Side-chain preferences of a minibinder against a polyhydroxyalkanoic acid system protein

A methionine near the beginning of a helix marks the binding site on the polyhydroxyalkanoic acid system protein from Myxococcia. A second methionine, several alanines and a loop leucine extend this nonpolar surface, and two lysines on strands border it. The binder has 88 residues and meets the site with its first two helices.

Target sequence: MAKVVVQQNHSLSPDEAISKIAGFQEMMAKYGVKAKWKGHHADLKGLGVSGSIDVSDSEVVVTLKLGMMAKAAGVDADRLKKSIEKRLGPALSDG

Starting binder sequence: SEEFKRAVEEFIERFSKEMFEFDERVERKPHRDAEELERLIDAIIEAADRIERIFERIESEEDEEEIRRLIEEAEELFEQLKELERSQ

A model of the two together, with the target as the first chain:
């Protein structure tokens, strides 16, 4: 089992941070990953993927676990991590 | 046997790629009803969860006949998804 953890600092409120990553969530949904939010925590589910998004006053942490199906289909954990970092960093940068 | 184990690994790889391609087609195709799309995506995710557990069992199973049965179960789940998508 491969695990991906991406942490991004932010200086926003949790509600503002969630609003800023809505585009990231929308992109994930197009690739079959759904987010179910409870407060500032989301459970993530997709094809051979599970995980979470945790939003605090100072950071956003995305955690993903890649199962056998994702790995067999050629999903690369390091590339996925870098792809998430490339999208979360700009989204949470407040200029 | 090593020959059988290799065939199973190739099956898992091919099956997984086909599932991802199927999901991509479903996600990219215009749908008239957002609720219908959401239900289909939920079914895909649920089937994928079941298939993941089937693959885990295959990895720990030594009986070739049981592995063949598990493969058939995974294929049946995928066929059910394809039929659901066609029925929309």
């Amino acid at each position: 089992m491969a695990k991906v953890v991406v942490q991004q600092n932010h200086s926003l409120s949790p509600d503002e941070a969630i609003s800023k990553i809505a585009g990231f969530q929308e992109m994930m949904a197009k690739y079959g990953v759904k987010a179910k939010w409870k407060g500032h925590h989301a459970d993530l589910k997709g094809l051979g993927v599970s995980g979470s998004i945790d939003v605090s006053d100072s950071e956003v942490v995305v955690t993903l676990k890649l199962g056998m199906m994702a790995k067999a289909a050629g999903v690369d954990a390091d590339r996925l991590k870098k792809s998430i970092e490339k999208r979360l960093g700009p989204a949470l940068s407040d200029g | 046997s090593e020959e059988f184990k290799r065939a199973v690994e190739e099956f898992i790889e091919r099956f997984s790629k086909e599932m991802f391609e199927f999901d991509e087609r479903v996600e990219r195709k215009p749908h008239r009803d957002a609720e219908e799309l959401e239900r289909l995506i939920d079914a895909i995710i649920e089937a994928a969860d079941r298939i993941e557990r089937i693959f885990e069992r295959i990895e720990s199973e030594e009986d070739e006949e049981e592995i063949r049965r598990l493969i058939e179960e995974a294929e049946e789940l995928f066929e059910q998804l394809k039929e659901l998508e066609r029925s929309q």

All structures here are computed, and the changes in binding are predictions that no experiment has checked. Each round applies a pair of binder mutations to the running best, initially the starting design, so each outcome belongs to the pair.

1. I12Q+E52V is predicted to weaken binding greatly. In the starting design, I12 on helix 1 only grazes target M68 and A72, whereas E52 on helix 2 lies against target G67 and M68 and hydrogen-bonds to the backbone of M68 and M69. The variant cannot be placed reliably, plausibly because a valine side chain cannot accept those bonds.

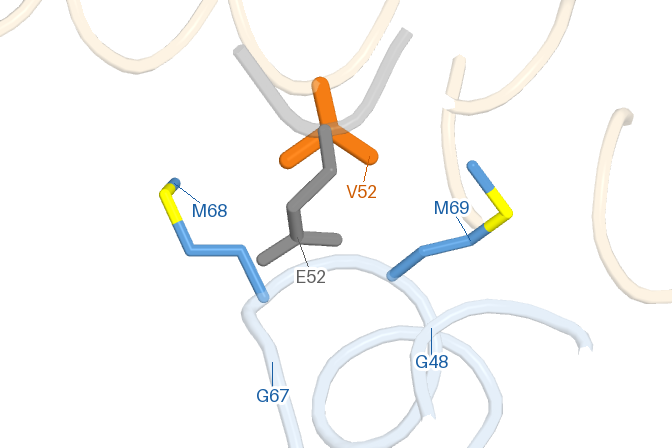
E52V overlaid on the earlier pose near target G67, M68 and M69, with the old side chain gray, the new one orange and target residues blue. Here and below, any dashes link polar atoms that lie close in one sampled model; the text follows the consensus of the predictions, so the two can differ.

2. E13D+A48Y scores far below the running best. Binder E13 is peripheral, just reaching target A72, while A48 on helix 2 rests on target L47. No dependable arrangement emerges, and a tyrosine ring may be too large for the space that holds alanine's methyl group.

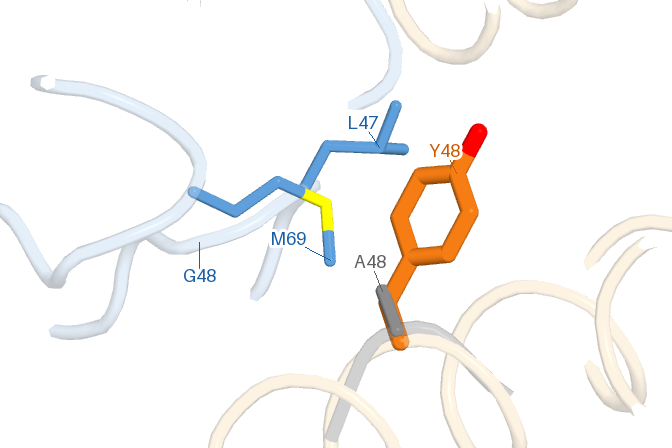
A48Y overlaid on the earlier pose beside target L47, G48 and M69.

3. With F20G+D49N, predicted affinity falls sharply. F20 on helix 1 spans target L47, M69, A70, A73 and V75, and binder D49 forms a salt bridge with target K45. The mutations remove both the ring and the charge, and either loss could explain why the variant's placement is uncertain.

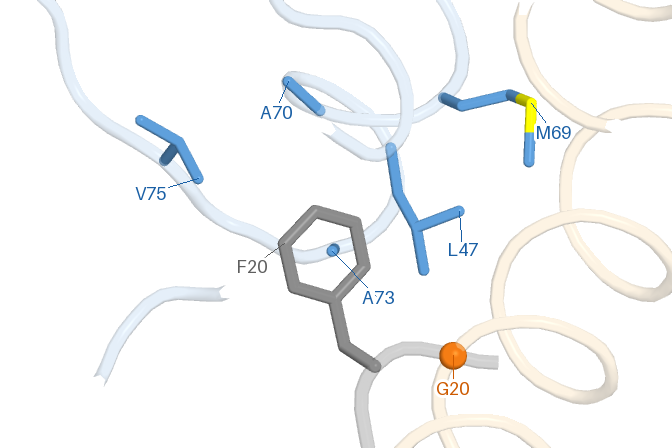
F20G among target L47, M69, A70, A73 and V75.

4. E52N+E59K also scores far lower. Both original glutamates on helix 2 touch target M68, and the variant has no trustworthy bound model. Backbone amides at the start of a helix generally welcome negative charge, so a neutral asparagine and a positive lysine may suit this region poorly.

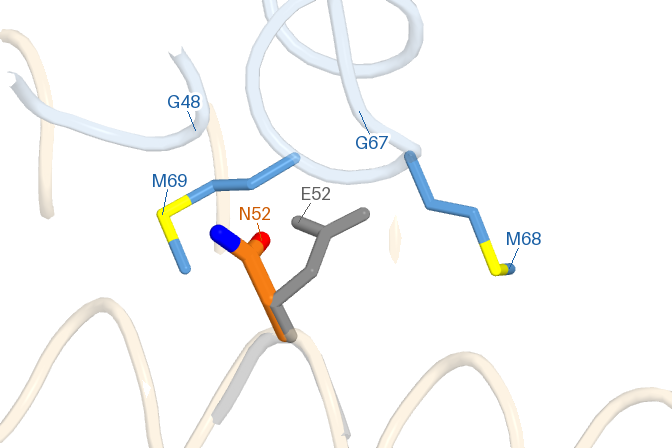
E52N overlaid on the earlier pose near target G67, M68 and M69.

5. I45Q+I51F is predicted to weaken binding severely. On helix 2, I45 covers target K34, K45 and G46, and I51 meets target M69. Added polarity at the first position or bulk at the second could disturb this packing, although the new contacts cannot be assigned reliably.

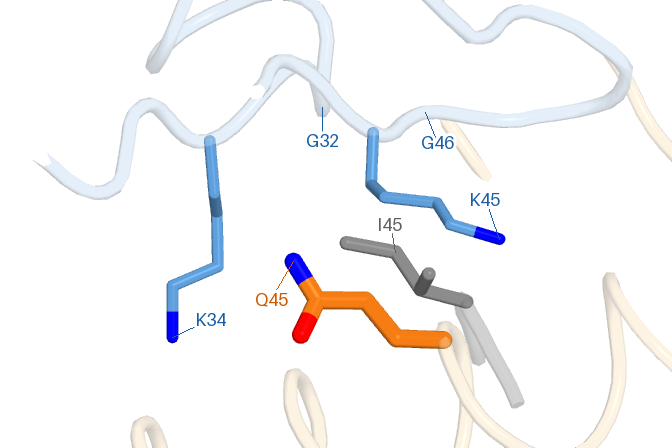
I45Q overlaid on the earlier pose beside target K34, K45 and G46.

6. E13Q+E52R scores below the running best. The binder adopts a different pose, taking position 13 from the fringe of target A72 to target K45. Binder R52 only skims target L47, M69 and A73 and lacks glutamate's backbone hydrogen bonds, again suggesting a preference for an acid there.

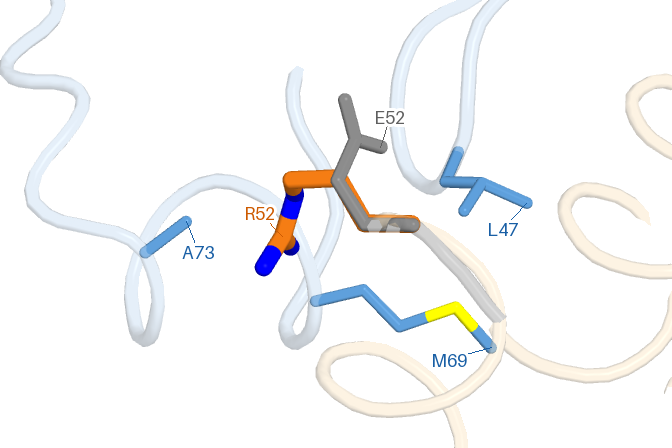
E52R near target L47, M69 and A73, with the old binder overlaid on the new pose.

7. Predicted affinity falls with D23T+A48I. The binder shifts, and both positions trade target L47 for M69. Binder I12 and S16 now reach target M68, and I45 reaches target L47, but S16 leaves target M69, A72 and A73. The larger isoleucine may push the helices out of position.

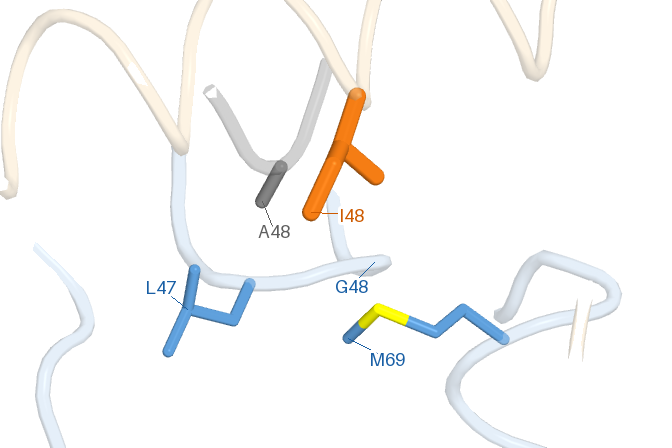
A48I beside target L47, G48 and M69.

8. E13Y+A48V scores far below the starting design, which is still the running best. Tyrosine replaces a marginal contact with target A72, and valine adds branching beside target L47. Without a reliable pose the cause is uncertain, but crowding at binder position 48 would agree with rounds 2 and 7.

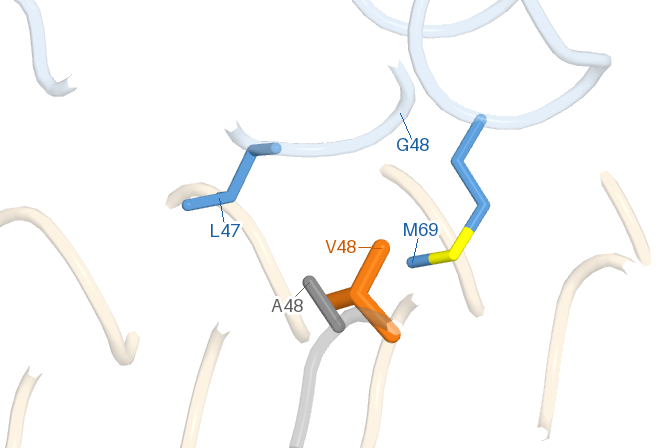
A48V beside target L47, G48 and M69.

9. E27L+F55Y is predicted to strengthen binding, and both mutations enter the running best. On helix 1, E27 scarcely reaches target A29, K30 and G32, whereas leucine settles against target Y31 and G32. On helix 2, Y55 keeps phenylalanine's contact with target M68 and adds M69. Fuller nonpolar packing in either place could supply the gain.

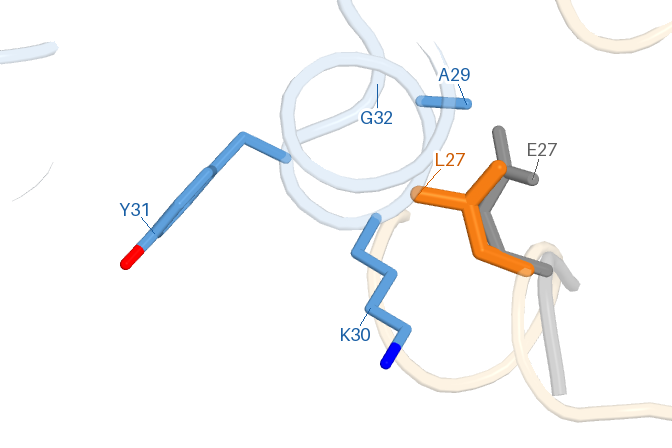
E27L alongside target A29, K30, Y31 and G32.

10. With E13R+D23Q, predicted affinity rises, and the pair is carried forward. Binder R13 remains at the fringe of target A72. Q23 on helix 1 retains contact with target L47 and adds a hydrogen bond to the backbone of target Y31. Glutamine can donate such a bond where charged aspartate cannot, which offers a plausible explanation, although arginine may also contribute.

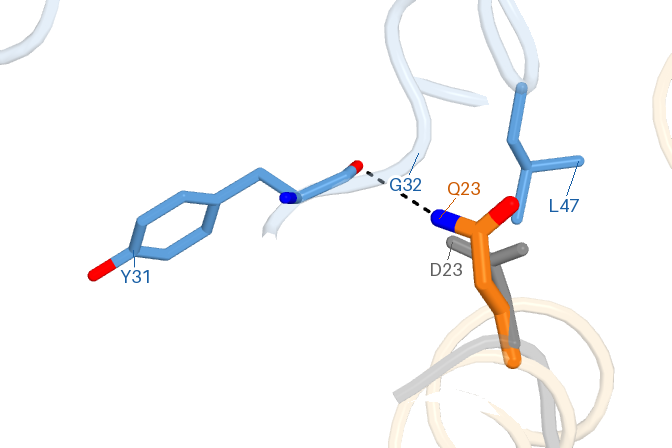
D23Q near target Y31, G32 and L47.

11. F20I+I44L scores far below the new running best. Binder L44 preserves the contact with target L47, but I20 reaches only target A73 of the patch that phenylalanine covers. Binder S16 also loses target A72 and A73, and I41 loses target G32. Hydrophobicity alone seems insufficient at position 20 without the ring's reach.

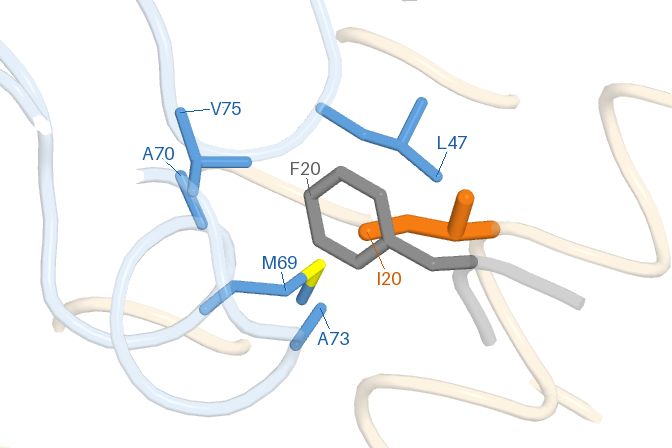
F20I among target L47, M69, A70, A73 and V75.

12. L27S+Y55Q is predicted to weaken binding greatly. Serine exchanges leucine's packing along target K30, Y31 and G32 for a hydrogen bond to the K30 backbone, while glutamine keeps target M68 but loses M69. Binder I44 and A48 also part from target L47 and M69, respectively. The new bond apparently cannot offset the lost packing.

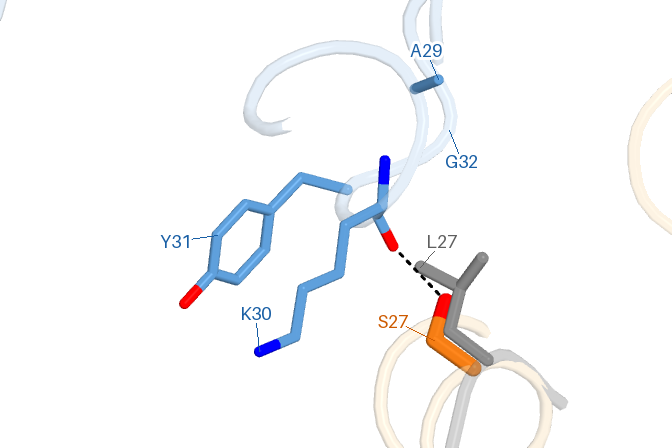
L27S alongside target A29, K30, Y31 and G32.

13. I12M+S16V lowers predicted affinity. Binder M12 makes no persistent contact, and V16 retains serine's target neighbors M69, A72 and A73. Although binder Y55 gains target A72, K17 loses target A73, and M19 and F20 lose target M69. Branched valine may hold helix 1 away from the surface.

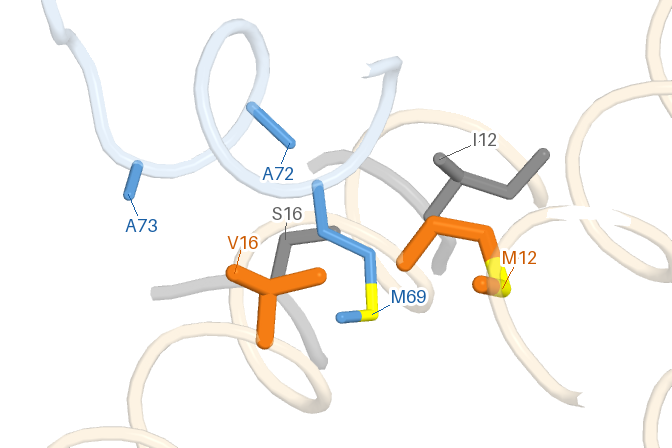
I12M+S16V with target M69, A72 and A73.

14. Predicted affinity falls steeply with S16I+E38K. Isoleucine enlarges a small side chain facing target M69, A72 and A73, while lysine reverses the charge of binder E38, a salt-bridge partner of target K34. Crowding and repulsion are both plausible, but the bound arrangement is too uncertain to distinguish them.

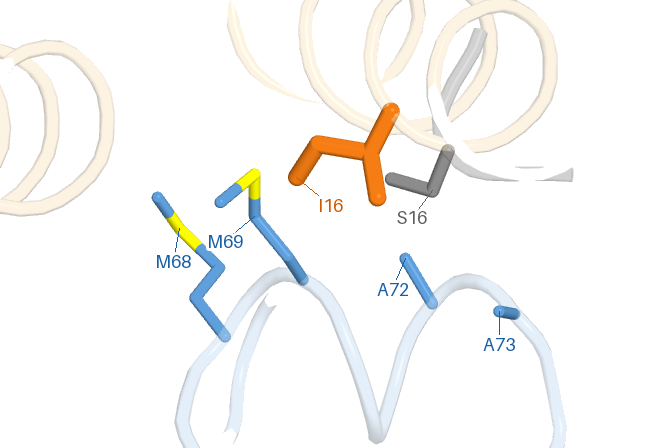
S16I near target M68, M69, A72 and A73.

15. I41Y+A48F scores far below the running best. On helix 2, Y41 keeps target G32 and K34, adding target L47 and a hydrogen bond to the G32 backbone, while F48 retains target L47 and M69. These contacts alone do not explain the decline. Binder Q23 does lose its bond to target Y31, perhaps because the rings alter the fit.

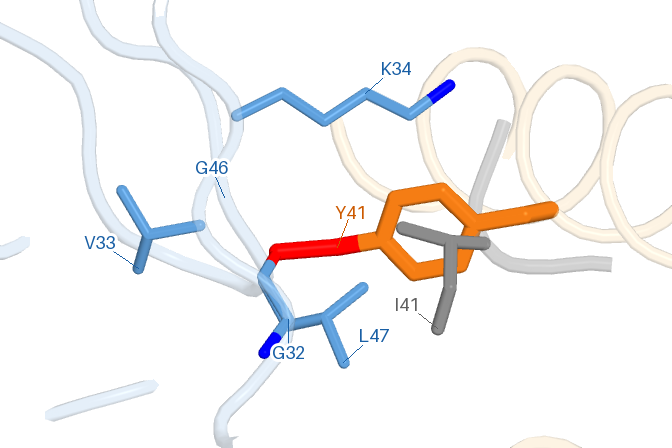
I41Y beside target G32, K34 and L47.

16. I12P+R13L is predicted to weaken binding. Both positions previously just brush target A72; now proline meets target M68 and leucine lies against A72. Binder E52 gains packing with target M69, but S16 and K17 lose target A73, and E59 loses target M68. Proline, which lacks a backbone amide hydrogen, may distort helix 1.

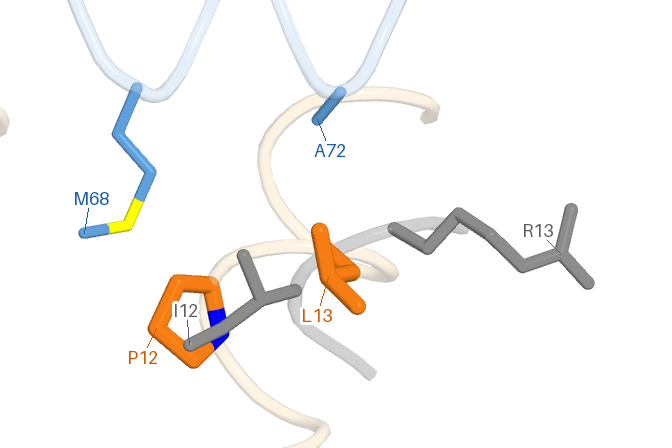
I12P+R13L near target M68 and A72.

17. K17F+Y55W scores below the running best. Binder F17 makes only glancing contact with target A73, against which lysine rests. Binder W55 still meets target M68 and M69, but A48 loses target M69. The bulkier rings appear to fit less well than flexible lysine and the smaller tyrosine.

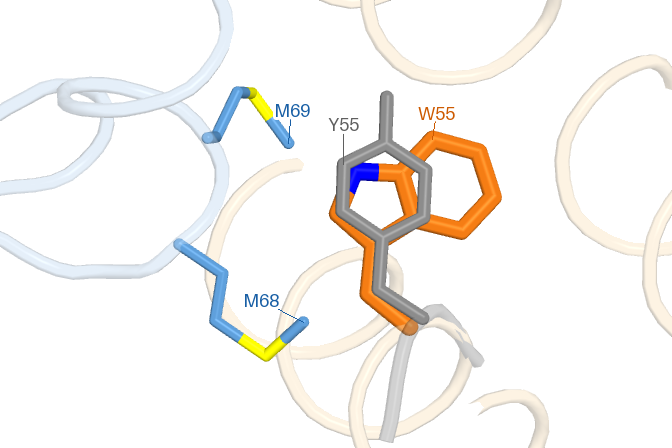
Y55W beside target M68 and M69.

18. A48G+E52D scores above the running best and replaces it. Glycine only lightly touches target L47 and M69, against which alanine packs, and binder I41 loses target G32. Aspartate keeps target G67 and the backbone hydrogen bonds to M68 and M69, while its packing moves from M68 to M69. The shorter side chains may together let helix 2 sit closer.

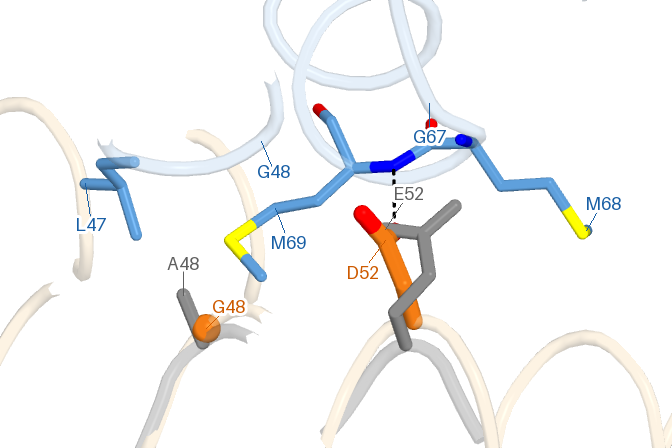
A48G+E52D with target L47, G48, G67, M68 and M69.

19. With F20I+L27E, predicted affinity falls sharply. As in round 11, binder I20 retains only target A73. Binder E27 gives up leucine's packing against target Y31 and G32 for a faint touch of G32, and Q23 loses its backbone bond to target Y31. Helix 1 probably suffers from poorer nonpolar coverage at both positions.

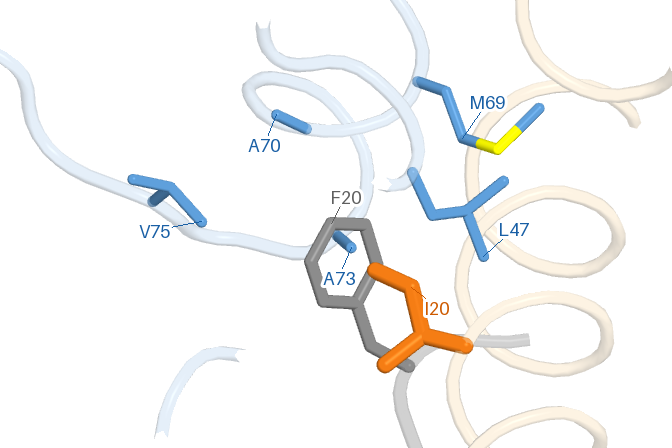
F20I with target L47, M69, A70, A73 and V75.

The best design overall comes from round 18 and carries E13R+D23Q+E27L+A48G+E52D+F55Y. It scores far above the starting design, and its interface is modeled with confidence.

Final binder sequence: SEEFKRAVEEFIRRFSKEMFEFQERVLRKPHRDAEELERLIDAIIEAGDRIDRIYERIESEEDEEEIRRLIEEAEELFEQLKELERSQ

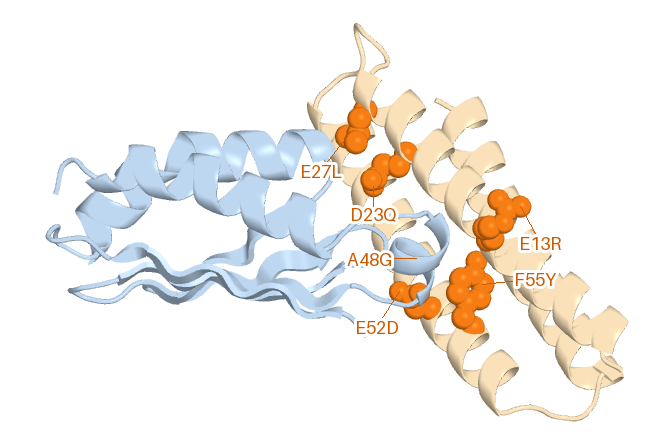
The final complex, with the target pale blue, the binder pale orange and side chains that differ from the start as orange spheres.

The predictions favor a binder that covers target L47 and M69 with nonpolar side chains, centered on F20 and supported by M19, I44 and I51. Around this core they favor leucine at 27 against target Y31 and G32, and tyrosine at 55 across both target methionines. The preferred polar contacts are a hydrogen-bond donor at 23 for the target Y31 backbone and an acid at 52 for the backbone of target M68 and M69. Binder E38 and D42 pair with target K34, and D49 with target K45, while I45 packs against both lysines.

Because mutations are paired, preferences at single positions remain inferences. They argue against replacing the ring at binder position 20, removing the interfacial acids, making 27 polar, substituting glutamine or tryptophan at 55, or putting proline in helix 1. Where the helices face the target closely, the predictions favor small residues: serine at 16, and glycine or alanine at 48.